Client: The target is a polymer-forming cytoskeletal protein from Lachnospiraceae. What is its binding site like?

Target sequence: MTSIAHPQFPWLHRIRALVDVNEAVPKGTLGGFVEYEQNLSQEGSCWIYDQAICCERAVVERSAGLFQEAIAKGDALLTGTAVMYQTSIAEESCRILAGEVWNMAHIRGFAKITAAKETGDAPLILGNSLVFGNVCGKVLVRGNVLPSRNVENQTQELLVFRGGDSIHKVNESKKKTKSKKQPER

Starting minibinder, 94 residues: MDEQERELERLADEFLSLAREILRMQAAGQPVPEAKQERLTDLRVQVQDLYTKIEGVPELERRKVRKVILVAGQADHPPNPEEAARAYREFFGQ

Backbone model:
Amino acid sequence: MTSIAHPQFPWLHRIRALVDVNEAVPKGTLGGFVEYEQNLSQEGSCWIYDQAICCERAVVERSAGLFQEAIAKGDALLTGTAVMYQTSIAEESCRILAGEVWNMAHIRGFAKITAAKETGDAPLILGNSLVFGNVCGKVLVRGNVLPSRNVENQTQELLVFRGGDSIHKVNESKKKTKSKKQPER
Amino acid sequence: MDEQERELERLADEFLSLAREILRMQAAGQPVPEAKQERLTDLRVQVQDLYTKIEGVPELERRKVRKVILVAGQADHPPNPEEAARAYREFFGQ
Repeated sequence: MTSIAHPQFPWLHRIRALVDVNEAVPKGTLGGFVEYEQNLSQEGSCWIYDQAICCERAVVERSAGLFQEAIAKGDALLTGTAVMYQTSIAEESCRILAGEVWNMAHIRGFAKITAAKETGDAPLILGNSLVFGNVCGKVLVRGNVLPSRNVENQTQELLVFRGGDSIHKVNESKKKTKSKKQPER
Repeated sequence: MDEQERELERLADEFLSLAREILRMQAAGQPVPEAKQERLTDLRVQVQDLYTKIEGVPELERRKVRKVILVAGQADHPPNPEEAARAYREFFGQ
């Protein structure tokens, strides 16, 4: 941590690399903001960039990264290769081990975001998605994932999940060929 | 779509080319014209907007977009000439 406080949240302080962290973060590079040193692991290639924030009991570790204005707070864990961009937020007790979170998406609750075991494909979470449930593999999320939902795609074919406006809706994989899409219900 | 993916690559490549030029100028202690900085920001926004609209962007293009975001972060911490030279080598050097 440096003595450079966040202009709006004075208990948050800008970080500075004490060693070469990764190819984009040589020694001396300023990063985003943390509340405590424990918010960013001292091992691995992880970093908090730009104006991004990791605060409270949240942790960024391994090769994970927060960019732009992304926020990790609560007890959120970003690990593995997980990355967050723009104004996305991770909070509560979520665990993001892989994948990308863009736009204004919120990862909350006990959500677990993981890569497909064999292929390594990981979720892409976009828009204003509110994600409480689990998402695994090659899934593009453009909608809400309810707490008990487990959206899993271990295949190399992209699954687009648009969520639902009620618990009775069911989403299906899109295919290249023209097909009748089952309405979300 | 192949056309959206080609446009994404074109925008990202244009961003990286302009960023390379800007870093070289900063490393030499030269002032960077405001028009170039504005264009760099515009290109980044276009890259991000298009990336988040495309379904199924290939991994090679996703890595390029990540590089765009990393390089764009230099604007939040304007480099002195030594920092600019280091960034140039890290992102565009041999």

Consultant: The site is mostly loops. The target offers aromatic surfaces at Tyr49, Phe67, Tyr85 and Trp102, acids such as Asp50 and Glu100, and a basic patch at Arg142 and Arg162. All structures and binding effects here are predicted, with no binder made or tested.

Client: What does Glu55Asp + Ile69Met do to the starting binder?

Consultant: It makes a far better predicted binder, now the running best. Loop residue 55 switches its salt bridge from target Arg162 to Arg142, keeping target Leu140 but leaving Val160. Met69, in helix 3, touches the same residues as isoleucine did. Binder Thr52 and Gln74 gain hydrogen bonds to target Asn103 and the Ala24 backbone, respectively. This mutant alone cannot divide the credit.

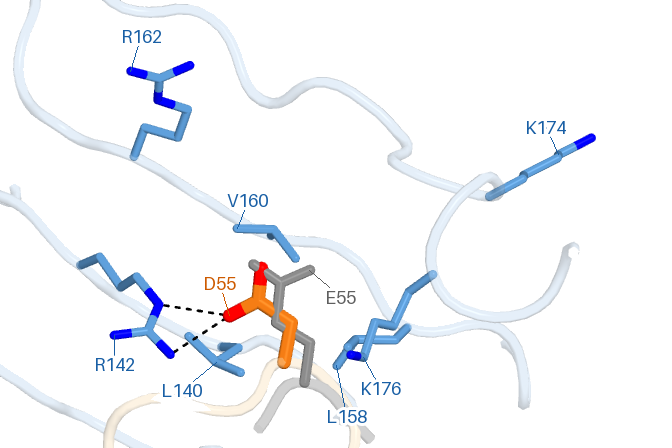
Glu55Asp beside target Leu140, Arg142 and Arg162, with the old side chain gray, the new orange and target residues blue. Each close-up shows one of several predicted models, with close polar atoms joined by dashes; the discussion ignores those that don't recur across predictions.

Client: And Arg62Asn + Leu70Arg?

Consultant: Binding is far less likely, by the model. In helix 3, Arg62 pairs with target Glu100, while Leu70 rests against target Ala24, Tyr49 and Phe67. The mutant has no reliable placement, but losing a salt bridge and putting charge into a nonpolar patch could both hurt.

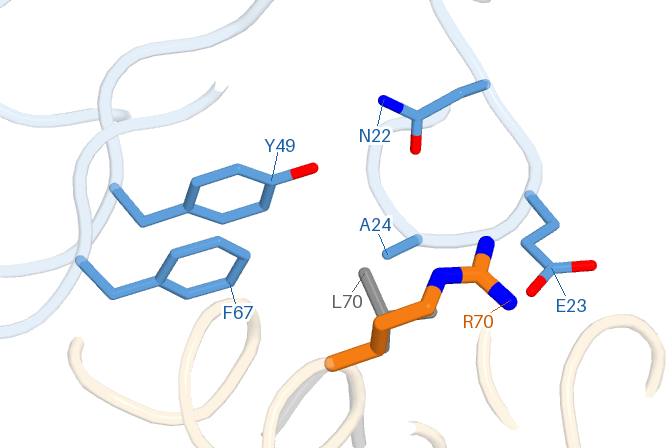
Leu70Arg overlaid on the earlier pose, near target Ala24, Tyr49 and Phe67.

Client: What about Glu5Phe + Val65Trp + His77Arg + Arg86Val?

Consultant: That is a much poorer predicted binder, with uncertain new contacts. Binder Glu5 and His77 make little or no contact, whereas Val65 meets target Trp102 and binder Arg86 meets target Pro26. Tryptophan may be too bulky for valine's place.

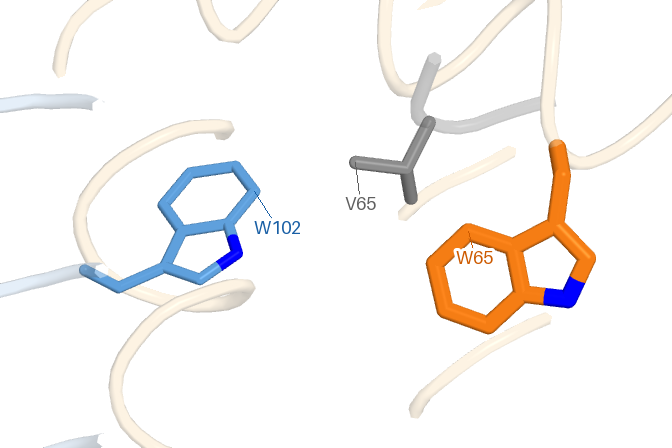
Val65Trp overlaid on the earlier pose, beside target Trp102.

Client: How does Gln48His + Pro58His fare?

Consultant: The model finds it far less likely to bind and cannot place it reliably. Gln48, in helix 2, hydrogen-bonds to target Gln68 and touches target Gln86 and Trp102. Binder Pro58 has no stable contact, making position 48 the likelier cause, although replacing proline could alter its loop.

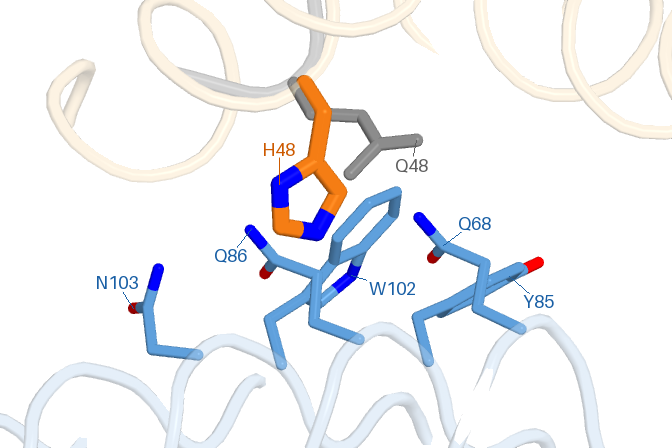
Gln48His overlaid on the earlier pose, near target Gln68, Gln86 and Trp102.

Client: And Tyr51Leu + Thr52His + Val65Thr + Gln74Phe?

Consultant: Predicted binding is much poorer, with no dependable pose. The first three original residues all contact target Trp102. The edits also replace the side chains that hydrogen-bond to target Glu100, Asn103 and Ala24, so several losses may add up.

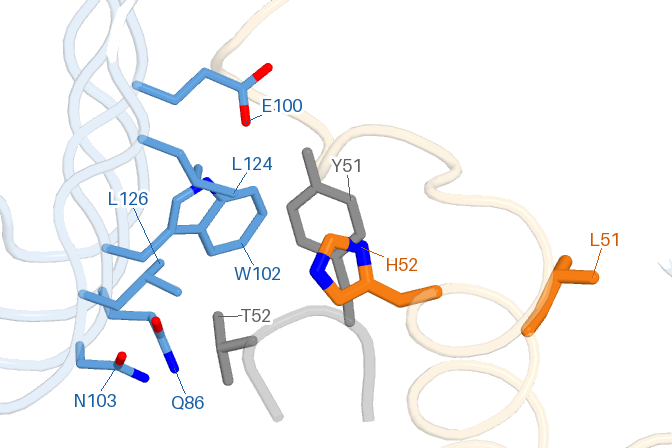
Tyr51Leu + Thr52His overlaid on the earlier pose, near target Glu100, Trp102 and Asn103.

Client: What comes of Arg6Thr + Asp13Trp + Pro58Gln + Glu83Ser?

Consultant: A far poorer predicted binder, without a trustworthy placement. Binder Glu83 only grazes target Gly28 and the others make no lasting contact, so the contacts do not explain this result.

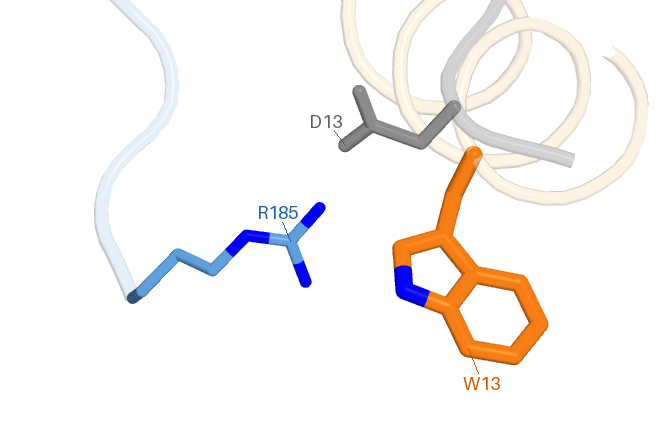
Asp13Trp overlaid on the earlier pose, with target Arg185.

Client: How about Pro58Gly + Arg66Ile + Leu70Trp + Arg86Trp?

Consultant: It is far less likely to bind, by the model, and its pose is unresolved. Binder Arg66 only brushes the target, but tryptophans replace Leu70, against target Tyr49 and Phe67, and binder Arg86, against target Pro26. Crowding is plausible, as is a looser loop from glycine.

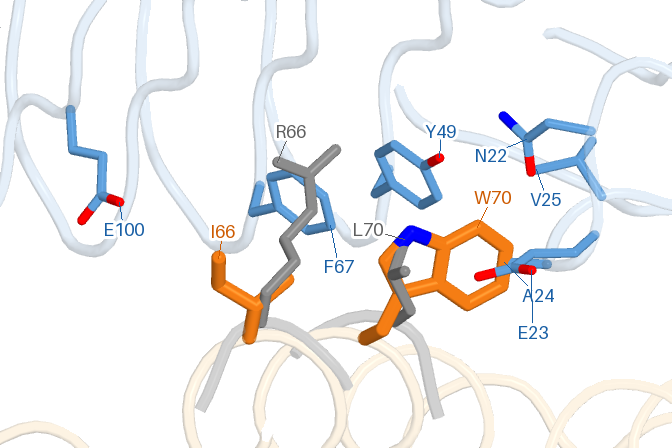
Leu70Trp + Arg66Ile overlaid on the earlier pose, near target Tyr49, Phe67 and Glu100.

Client: What does Asp55Glu do alone?

Consultant: It gives a poorer predicted binder. The longer acid keeps target Leu140 but trades target Arg142 for Arg162, and binder Thr52 loses its hydrogen bond to target Asn103. With charge unchanged, aspartate's shorter reach seems to suit this loop.

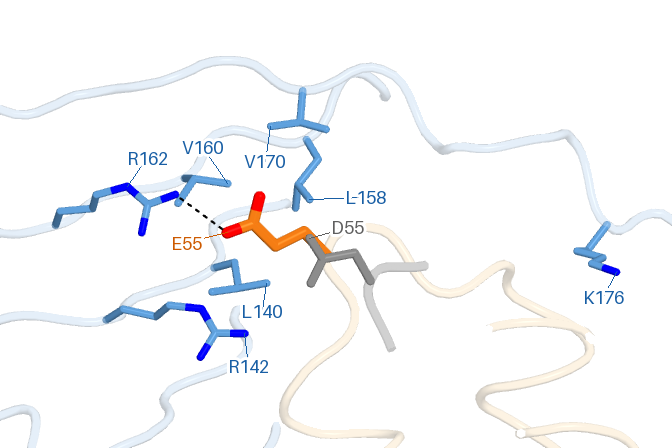
Asp55Glu beside target Leu140, Arg142 and Arg162.

Client: And Gly73Thr?

Consultant: This mutant is more likely to bind, by the model, and becomes the running best. The loop glycine scarcely reaches target Asp50, whereas threonine lies against target Tyr49 and Phe67. Its small side chain probably covers aromatic surface that glycine cannot.

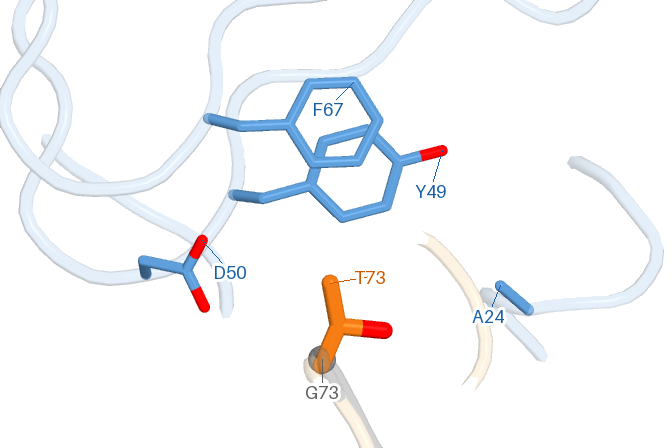
Gly73Thr beside target Tyr49, Asp50 and Phe67.

Client: What about Glu83Met?

Consultant: Predicted binding is about the same, so the edit is not kept. In helix 4, methionine replaces a glancing contact with target Gly28 by packing against Thr29, apparently too little to matter alone.

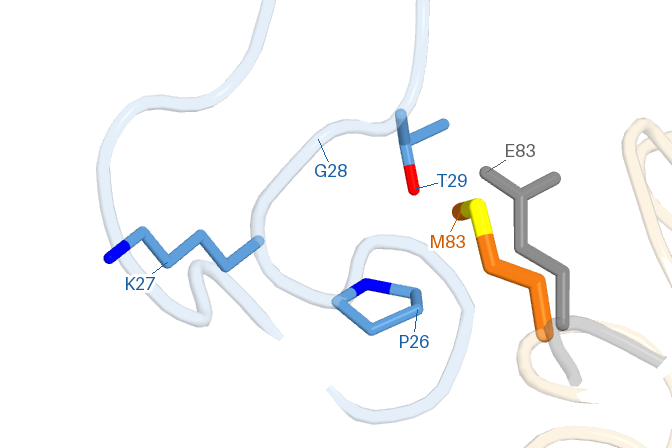
Glu83Met beside target Gly28 and Thr29.

Client: And Arg44Lys + Glu83Asp?

Consultant: It is about as likely to bind, by the model, and the running best stands. Both edits preserve charge at the fringe: residue 44 still skims target Gln68, and residue 83 slips away from target Gly28. Binder Gln48 picks up target Gln86 without evident benefit.

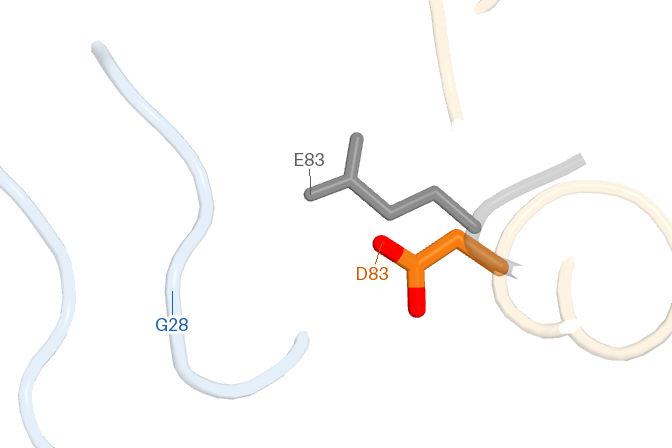
Glu83Asp near target Gly28.

Client: How does Gln48Ile + Tyr51Gln + Asp55Glu + Met69Trp fare?

Consultant: It is a far poorer predicted binder and sits differently. Ile48 keeps target Trp102 but cannot hydrogen-bond to Gln68. Binder Gln51 leaves target Glu100 and Trp102 for Leu126 and Arg142. Residue 55 loses its salt bridges, and residue 69 all stable contact. The cluster around target Trp102 seems to unravel, though no single edit can be blamed.

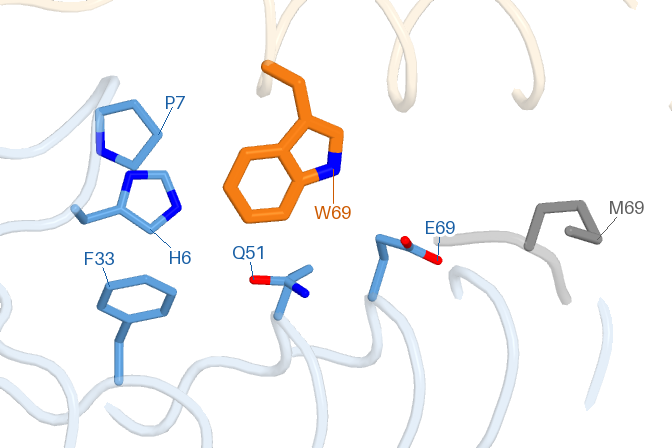
Met69Trp with the old binder overlaid on the new pose, near target His6, Pro7 and Phe33.

Client: What about Glu61Leu + Ala72Arg + Glu83Met + Ala87Val?

Consultant: Together they make a better predicted binder, and all four enter the running best. Neither alanine has a stable contact, but loop Arg72 forms a salt bridge with target Asp50, and Val87 in helix 4 meets target Pro26. Binder Met83 covers target Pro26, Gly28 and Thr29, while position 61 stays off the interface. These gains apparently outweigh contacts lost by binder Val65, Met69 and Thr73. Since Glu83Met alone changes little, the benefit probably needs at least one companion edit.

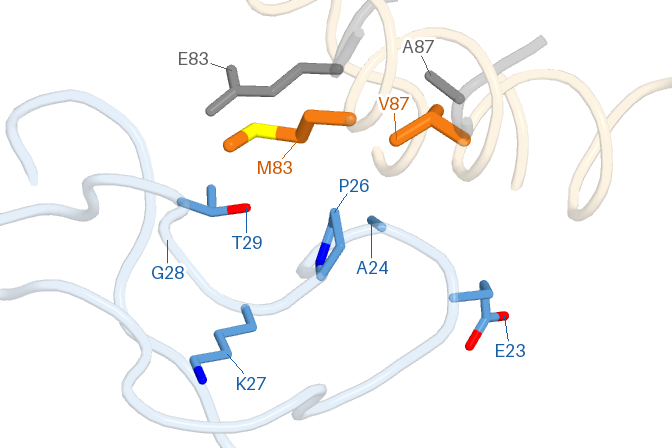
Glu83Met + Ala87Val beside target Pro26, Gly28 and Thr29.

Client: And Gln48Met + Asp55Gln?

Consultant: Binding becomes less likely, by the model. Methionine keeps the packing but loses the hydrogen bond to target Gln68. Neutral glutamine gives up salt bridges to target Arg142 and Arg162, plus contact with Val160. Binder Thr52 and Lys53 each lose a hydrogen bond too, suggesting that packing cannot replace this polar network.

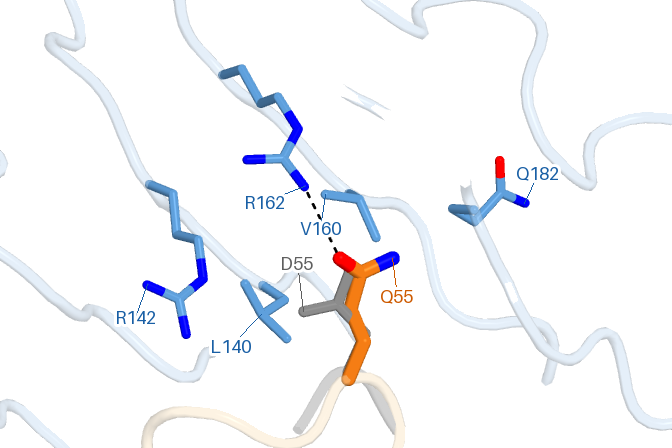
Asp55Gln beside target Leu140, Arg142 and Arg162.

Client: What comes of Tyr51Phe + Asp55Glu + Leu61Ile + Met69Thr?

Consultant: A poorer predicted binder. Phenylalanine keeps target Trp102 and adds Leu124, but lacks the hydroxyl that bonds to target Glu100. Binder Glu55 retains both salt bridges, Ile61 stays clear, and Thr69 adds a hydrogen bond to target Tyr85. The missing hydroxyl may matter, as may binder Lys53's lost backbone hydrogen bond with target Arg142.

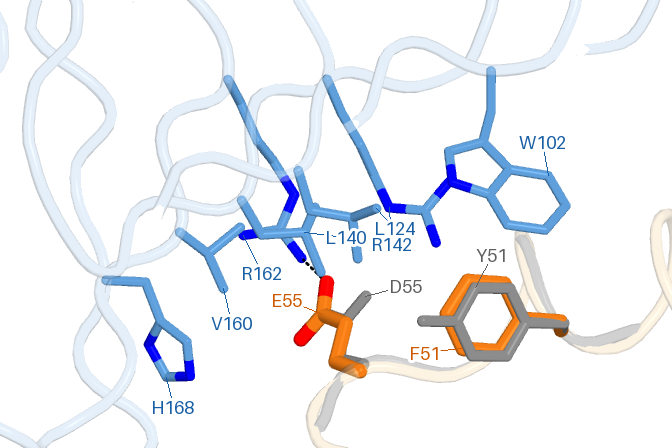
Asp55Glu + Tyr51Phe with the old binder overlaid on the new pose, near target Trp102, Arg142 and Arg162.

Client: And Phe91Arg?

Consultant: The model rates it less likely to bind. In helix 4, phenylalanine lies against target Glu23 and Ala24; arginine exchanges that for a salt bridge to Glu23. Binder Leu70 and Met83 also shed contacts, so the ring may support neighbouring packing.

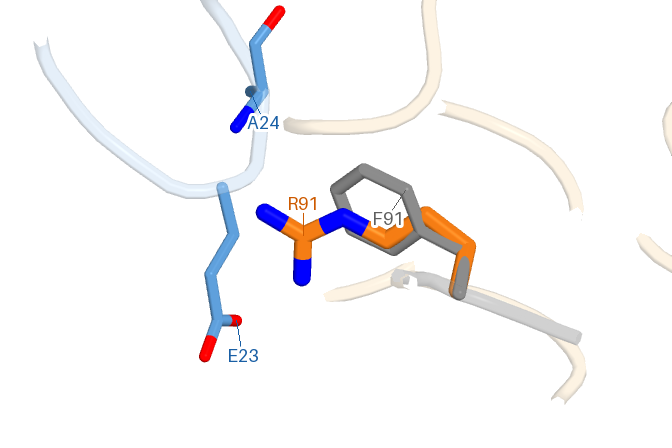
Phe91Arg beside target Glu23 and Ala24.

Client: Which design is best overall?

Consultant: The one carrying Glu55Asp + Glu61Leu + Ile69Met + Ala72Arg + Gly73Thr + Glu83Met + Ala87Val. It is a far better predicted binder than the start, with a confidently modelled interface.

Its sequence: MDEQERELERLADEFLSLAREILRMQAAGQPVPEAKQERLTDLRVQVQDLYTKIDGVPELLRRKVRKVMLVRTQADHPPNPEMAARVYREFFGQ

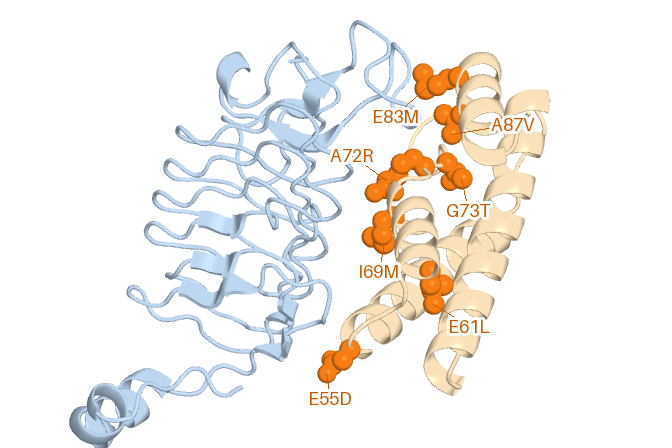
The final complex, target pale blue and binder pale orange, with side chains that differ from the start as orange spheres.

Client: So what does this target want from a binder?

Consultant: The predictions favor surrounding target Trp102 with binder Gln48, Tyr51, Thr52 and Met69, the first three also supplying hydrogen bonds. They favor a short acid at binder position 55, facing the target's arginines, and arginines at 62 and 72, facing its acids. Elsewhere they favor nonpolar packing from binder Leu70, Met83, Val87 and Phe91, and threonine over glycine at 73. Single edits support Asp55, Thr73 and Phe91; the rest is inferred from contacts and combined edits.

They disfavor lengthening the acid at 55 or trading the ring at 91 for arginine. Less certainly, they argue against neutralizing 55, removing hydrogen bonds at 48 or 51, charging 70, or putting tryptophan at 65, 69 or 70.